The target is the bacterial anaerobic ribonucleoside-triphosphate reductase-activating protein. Its binding site is a patch of loops, met here by a helical minibinder of 70 residues. All structures and outcomes described here are computed, and none has been measured in an experiment.

Target sequence: MDLGILDSTTLRIAGAVSESIVDGPGIRYTIFTQGCLLHCKECHNPQSQPLDGGIEVSLRVLYNEIKENPLIKGVTYSGGEPFLQVKPLIILSKILKEQNYSLWSYSGYTFDKLAKNPQTLELLKLLDVIVDGPFVDTLKSYEIDFRGSTNQRIIDVQRSLQSNTVVKLAGYR

Starting binder sequence: SYLERFEEAVDLAQALIRELQFRGAPMSIINYSNDELRRIIAEASDGSASFEEALQQAEELIRFIEEALQ

The site includes the target loop from Glu19 to Ile27, the stretch from Asn69 to Lys73, and an area formed by Glu143, Asp145, Phe146 and Arg173. Binder helix 1 reaches all of these regions, helix 2 lies mainly against the first loop, and helix 3 touches target Leu71. Each mutant is made from and compared with the reference, the best design so far, which is initially the starting binder.

Change: R18I+F22Y. Predicted effect on the binder's hold on the target: looser. In helix 1, Ile18 still rests against target Asp145 and Phe146 but cannot form the arginine's salt bridge to Asp145. Tyr22 keeps the contact with target Arg173 and adds Glu143. The lost charge pair is a plausible cause, although this mutant does not separate the two mutations.

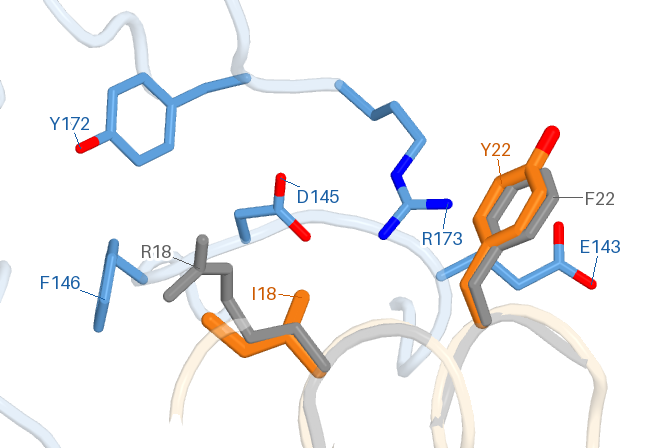
R18I+F22Y near target Glu143, Asp145, Phe146 and Arg173, with old side chains in gray, new ones in orange and target residues in blue. Here and below, any dashes link polar atoms that lie close in one sampled model; some don't hold up in repeat predictions, and the text doesn't count them.

Predicted binding by the F22Q mutant trails that of the reference. Binder Phe22 lies against target Arg173, whereas the glutamine mutant cannot be placed reliably. An aromatic face is a good partner for arginine, and a flexible polar amide may be a poor substitute.

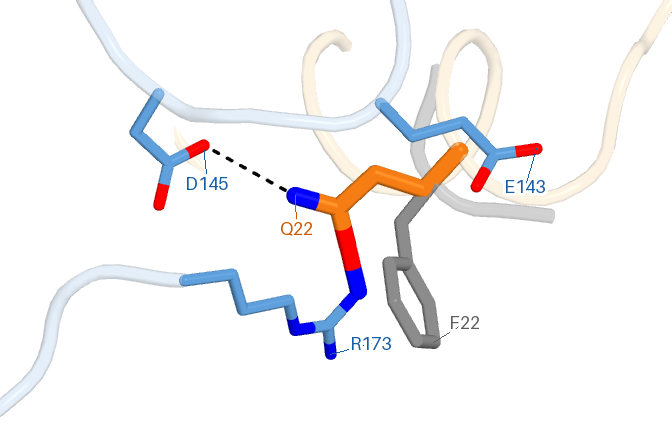
F22Q with target Glu143, Asp145 and Arg173.

The E19I+F22R form of the binder is expected to grip the target far less tightly. Both original residues engage target Arg173, binder Glu19 through a salt bridge and Phe22 through packing. The mutant has no dependable pose, but removing an acid and adding a positive charge beside that arginine probably turns attraction into repulsion.

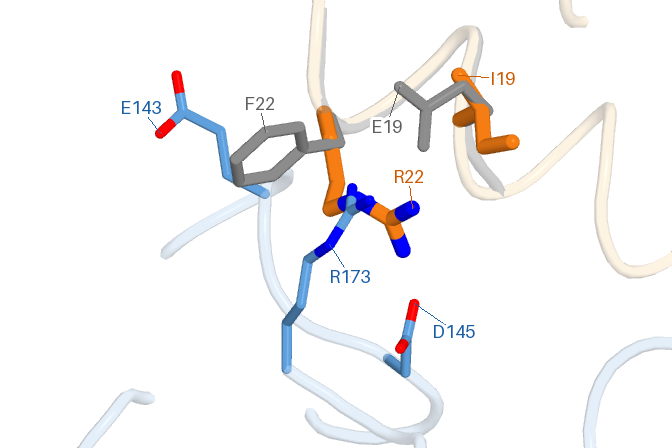
E19I+F22R laid onto the reference pose, with target Glu143, Asp145 and Arg173.

Change: R18K. Modelled effect on the binder's hold: much looser. Lysine keeps the positive charge that binder Arg18 offers target Asp145, yet the mutant settles into no trustworthy arrangement. Charge alone seems insufficient, and the flat guanidinium group may fit against Asp145 and Phe146 in a way that an amine cannot.

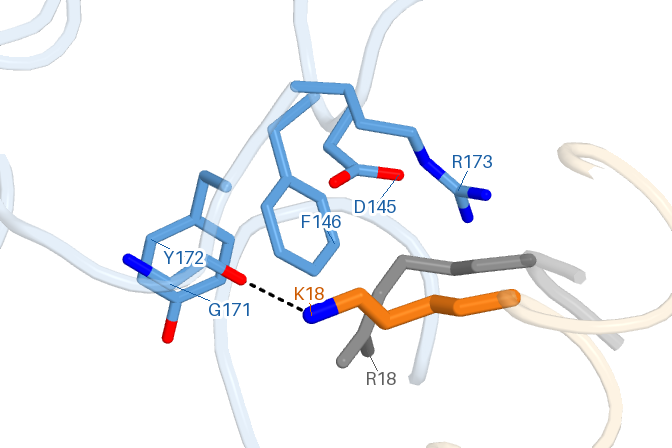
R18K with target Asp145, Phe146, Tyr172 and Arg173.

Computed binding by the N34Y mutant surpasses that of the reference. Asn34, in binder helix 2, only grazes target Ile21, while tyrosine lies against both Ile21 and Val22. The larger ring likely covers hydrophobic loop surface that the short amide leaves exposed. N34Y is carried forward.

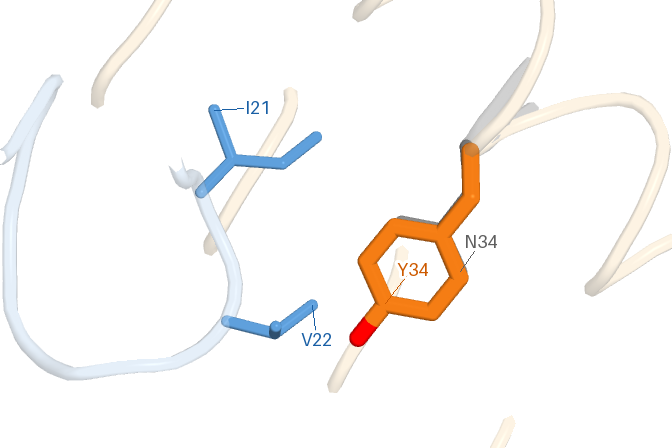
N34Y with target Ile21 and Val22.

The R18H+F51H form is predicted to grip the target far less tightly than the new reference. Binder His18 stays against target Asp145 and Phe146 without the salt bridge. In helix 3, His51 gives up the phenylalanine's packing against target Leu71 and finds no lasting replacement. Either loss could contribute.

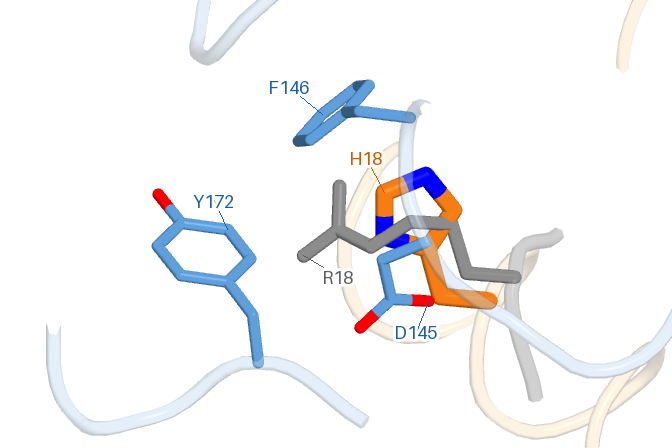
The R18H mutation of R18H+F51H, with target Asp145, Phe146 and Tyr172.

Change: F22V. Expected effect on the binder's hold: looser. In this reference, binder Phe22 touches target Glu143 and Arg173, and valine touches the same residues. The contacts therefore do not explain the decline, though a small branched side chain may cover these partners less fully than a ring.

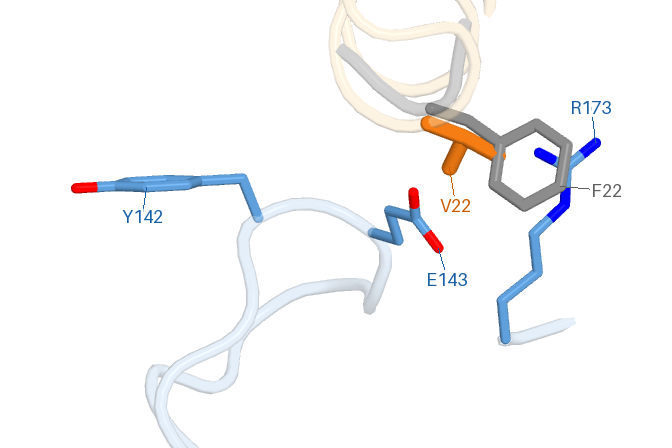
F22V with target Tyr142, Glu143 and Arg173.

Modelled binding by the D11E+A42K mutant exceeds that of the reference. In helix 1, Asp11 only brushes target Gly26, and the longer Glu11 settles against it. In helix 2, position 42 stays at the fringe of target Glu19 as either alanine or lysine. Elsewhere, binder Gln14 gains packing against target Ile21 and Gly26, while binder Ser45 loses its hydrogen bond to target Asn69. A closer fit to the loop may help, as may a positive charge near an acid, but neither mutation can be credited alone. Both join the reference.

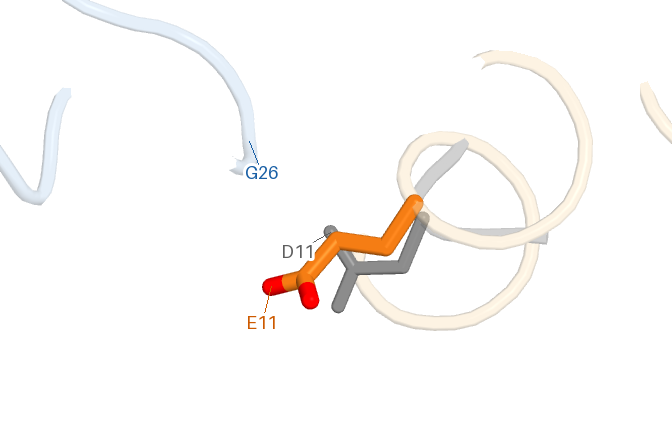
The D11E mutation of D11E+A42K, with target Gly26.

The V10Y form is computed to grip the target much less tightly. Val10, in binder helix 1, sits against target Ile27. Tyrosine keeps that contact, reaches Gly26 and hydrogen-bonds to the backbone of target Leu71, but binder Gln14 loses its packing against target Ile21. Despite its added contacts, the bulky ring may disturb the seating of the helix.

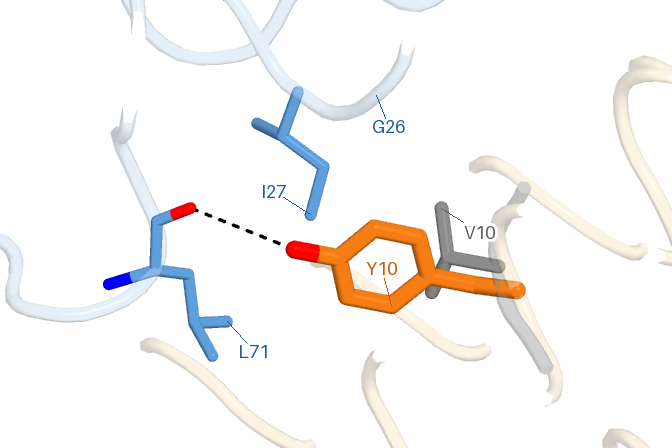
V10Y with target Gly26, Ile27 and Leu71.

Change: V10M. Predicted effect on the binder's hold: much looser. Methionine meets target Ile27 as valine does, so the contacts offer no explanation. Taken with V10Y, the result suggests that this position has room for only a compact side chain.

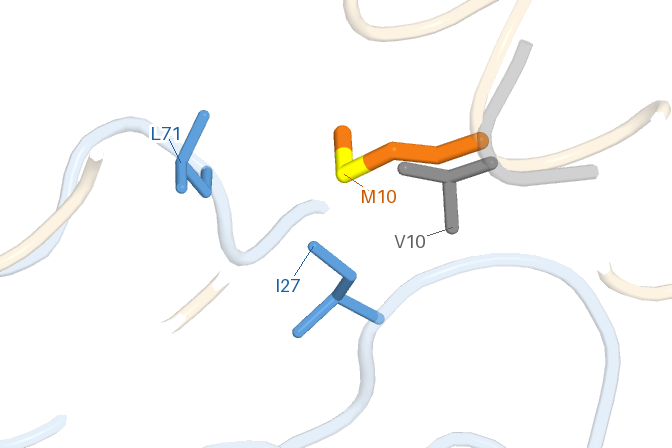
V10M with target Ile27 and Leu71.

Expected binding by the Q14Y+F22Q mutant falls far behind that of the reference. Binder Gln14 hydrogen-bonds to the backbone of target Ile21, Gly24 and Gly26 and nestles against Pro25, a network that tyrosine is unlikely to reproduce. The mutant also lacks the ring that meets target Glu143 and Arg173, and its placement is uncertain. Since F22Q is already unfavorable alone, the share due to Q14Y is unknown.

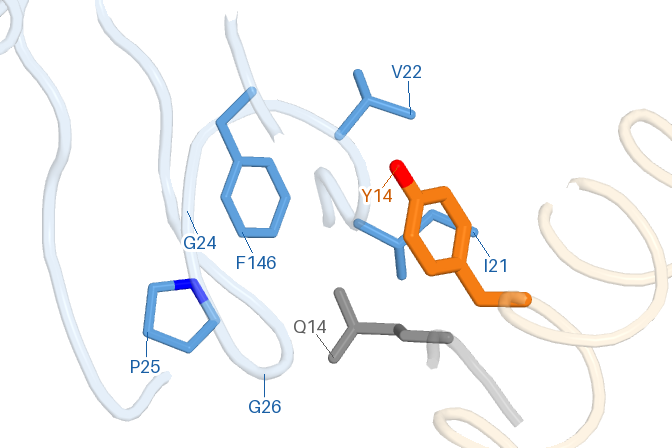
The Q14Y mutation of Q14Y+F22Q, with target Ile21, Gly24, Pro25 and Gly26.

The E7L form is predicted to grip the target far more tightly. Glu7, in binder helix 1, lies along target Lys73 and forms a salt bridge with it. Leucine gives up the bridge, keeps the packing and also reaches target Leu71. Nonpolar contact with Leu71 and the hydrocarbon part of the lysine is probably worth more than a charge pair that must compete with water. E7L is carried forward.

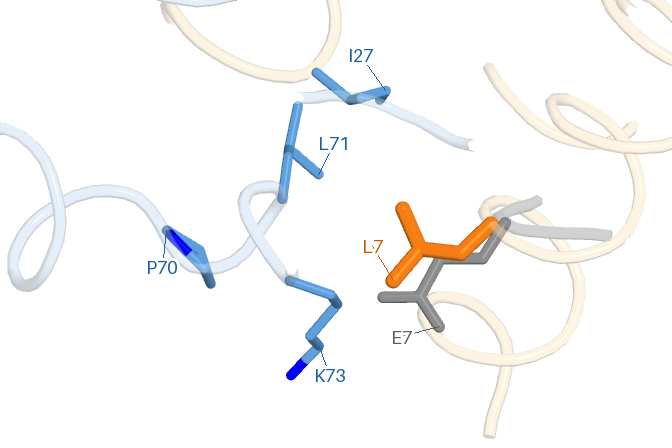
E7L with target Ile27, Pro70, Leu71 and Lys73.

Change: Q14K+S45T. Computed effect on the binder's hold: much looser. Lys14 retains the backbone hydrogen bonds and the packing against target Ile21, but no longer fits against Pro25 or Gly26. Thr45, in helix 2, keeps the hydrogen bond to target Glu19 and adds packing there. Binder Glu11 trades its packing against target Gly26 for a backbone hydrogen bond and contact with Pro25, and binder Arg18 loses target Phe146. Burying a charge in the loop may be costly, although a contribution from S45T cannot be excluded.

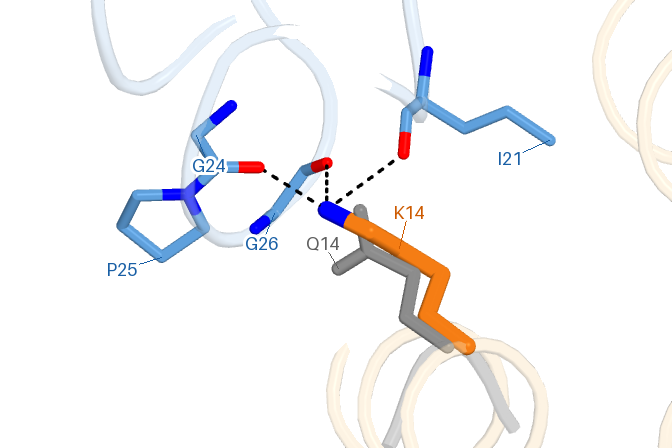
The Q14K mutation of Q14K+S45T, with target Ile21, Gly24, Pro25 and Gly26.

Predicted binding by the R18H mutant resembles that of the reference. Histidine stays against target Asp145 and Phe146 and replaces the salt bridge with a hydrogen bond to Asp145. A flat hydrogen-bond donor may be what this position needs, which would fit the results with lysine and isoleucine. It also casts suspicion on F51H in R18H+F51H, though that mutant has a different background and lacks this hydrogen bond. The reference keeps Arg18.

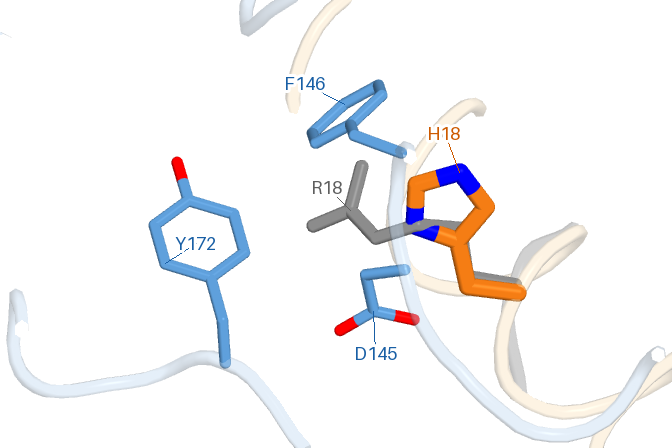
R18H with target Asp145, Phe146 and Tyr172.

The F22L form is modelled as gripping the target less tightly. Leucine preserves the contact with target Arg173 and adds Glu143, so no lost partner accounts for the result. As with valine, a hydrophobic side chain seems unable to stand in for an aromatic face.

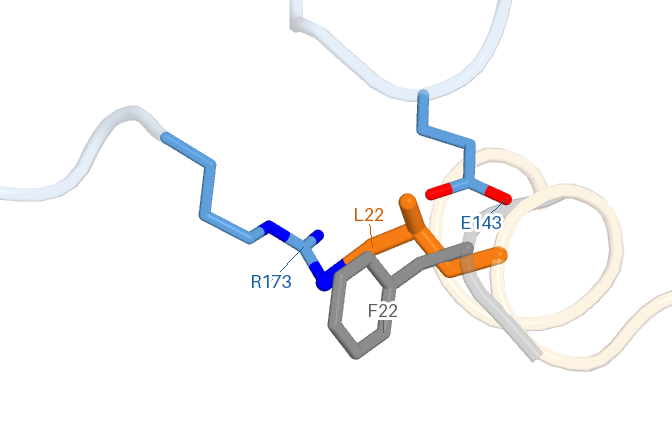
F22L with target Glu143 and Arg173.

Change: L12E+F22Y. Expected effect on the binder's hold: neither tighter nor looser. Position 12 of helix 1 makes no persistent target contact with either residue, and Tyr22 meets target Arg173 as phenylalanine does. Unless the mutations offset each other, tyrosine is tolerated, pointing to R18I as the likelier problem in R18I+F22Y. The reference is unchanged.

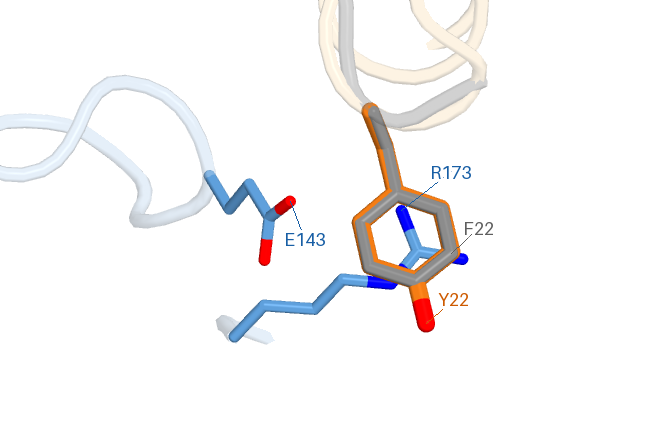
The F22Y mutation of L12E+F22Y, with target Glu143 and Arg173.

Computed binding by the R38W mutant trails that of the reference by a wide margin. At this helix 2 position, both arginine and tryptophan lean on target Ile21, leaving the drop unexplained by contacts. The rigid ring may fit poorly, or the positive charge may matter near target Glu19.

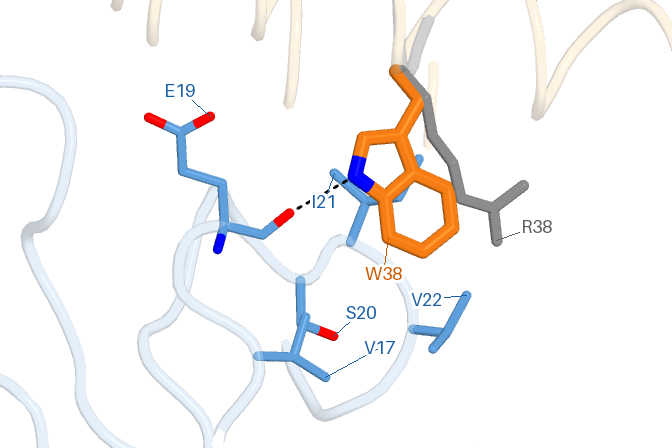
R38W with target Glu19, Ser20, Ile21 and Val22.

The E19D+R38D form is predicted to grip the target far less tightly. Binder Asp19 maintains the salt bridge to target Arg173, and Asp38 still touches target Ile21, so the partners again reveal little. Aspartate is shorter than either original residue and less suited to a helix, and at position 38 it reverses the charge. These possible costs cannot be separated here.

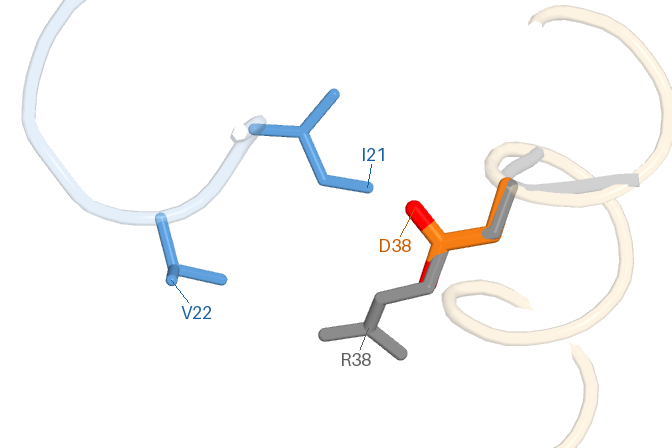
The R38D mutation of E19D+R38D, with target Ile21 and Val22.

The best design overall is E7L+D11E+N34Y+A42K. Its predicted binding is far better than that of the starting binder, and its interface is modelled with confidence.

Final binder sequence: SYLERFLEAVELAQALIRELQFRGAPMSIINYSYDELRRIIKEASDGSASFEEALQQAEELIRFIEEALQ

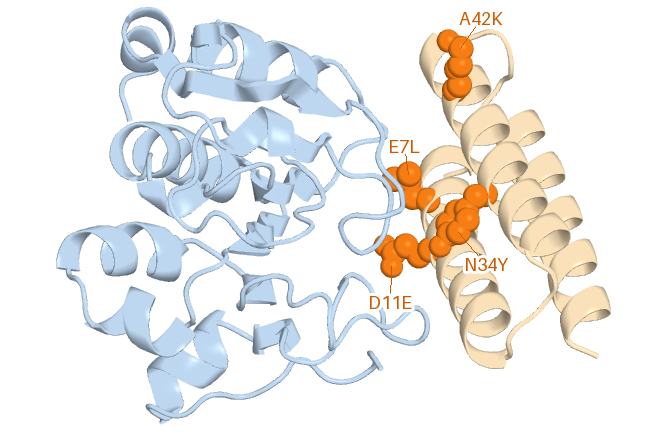
The whole final complex, with the target in pale blue, the binder in pale orange and the side chains of E7L+D11E+N34Y+A42K as orange spheres.

Against this target, the predictions favor hydrophobic cover around a polar anchor. The anchor is binder Gln14, whose neutral amide bonds to the backbone of target Ile21, Gly24 and Gly26. Binder Phe6, Leu7 and Phe51 gather around target Leu71, with leucine preferred to a salt-bridging glutamate at position 7. Binder Tyr34, Leu37 and Arg38 cover target Ile21, the tyrosine extending to Val22, while a compact Val10 and Ile41 meet target Ile27. Binder Ser45 hydrogen-bonds to target Glu19, and binder Glu11 and Lys42 are favored as a pair.

Further along helix 1, the predictions favor a flat hydrogen-bond donor at position 18 for target Asp145 and Phe146, and an aromatic ring at position 22 for target Arg173, which also pairs with binder Glu19. They disfavor larger side chains at binder position 10, lysine at 18, nonaromatic residues at 22 and tryptophan at 38. Replacing Gln14, Glu19 or Phe51 of the binder, or placing an acid at 38, also looks risky, although that evidence comes only from paired mutations.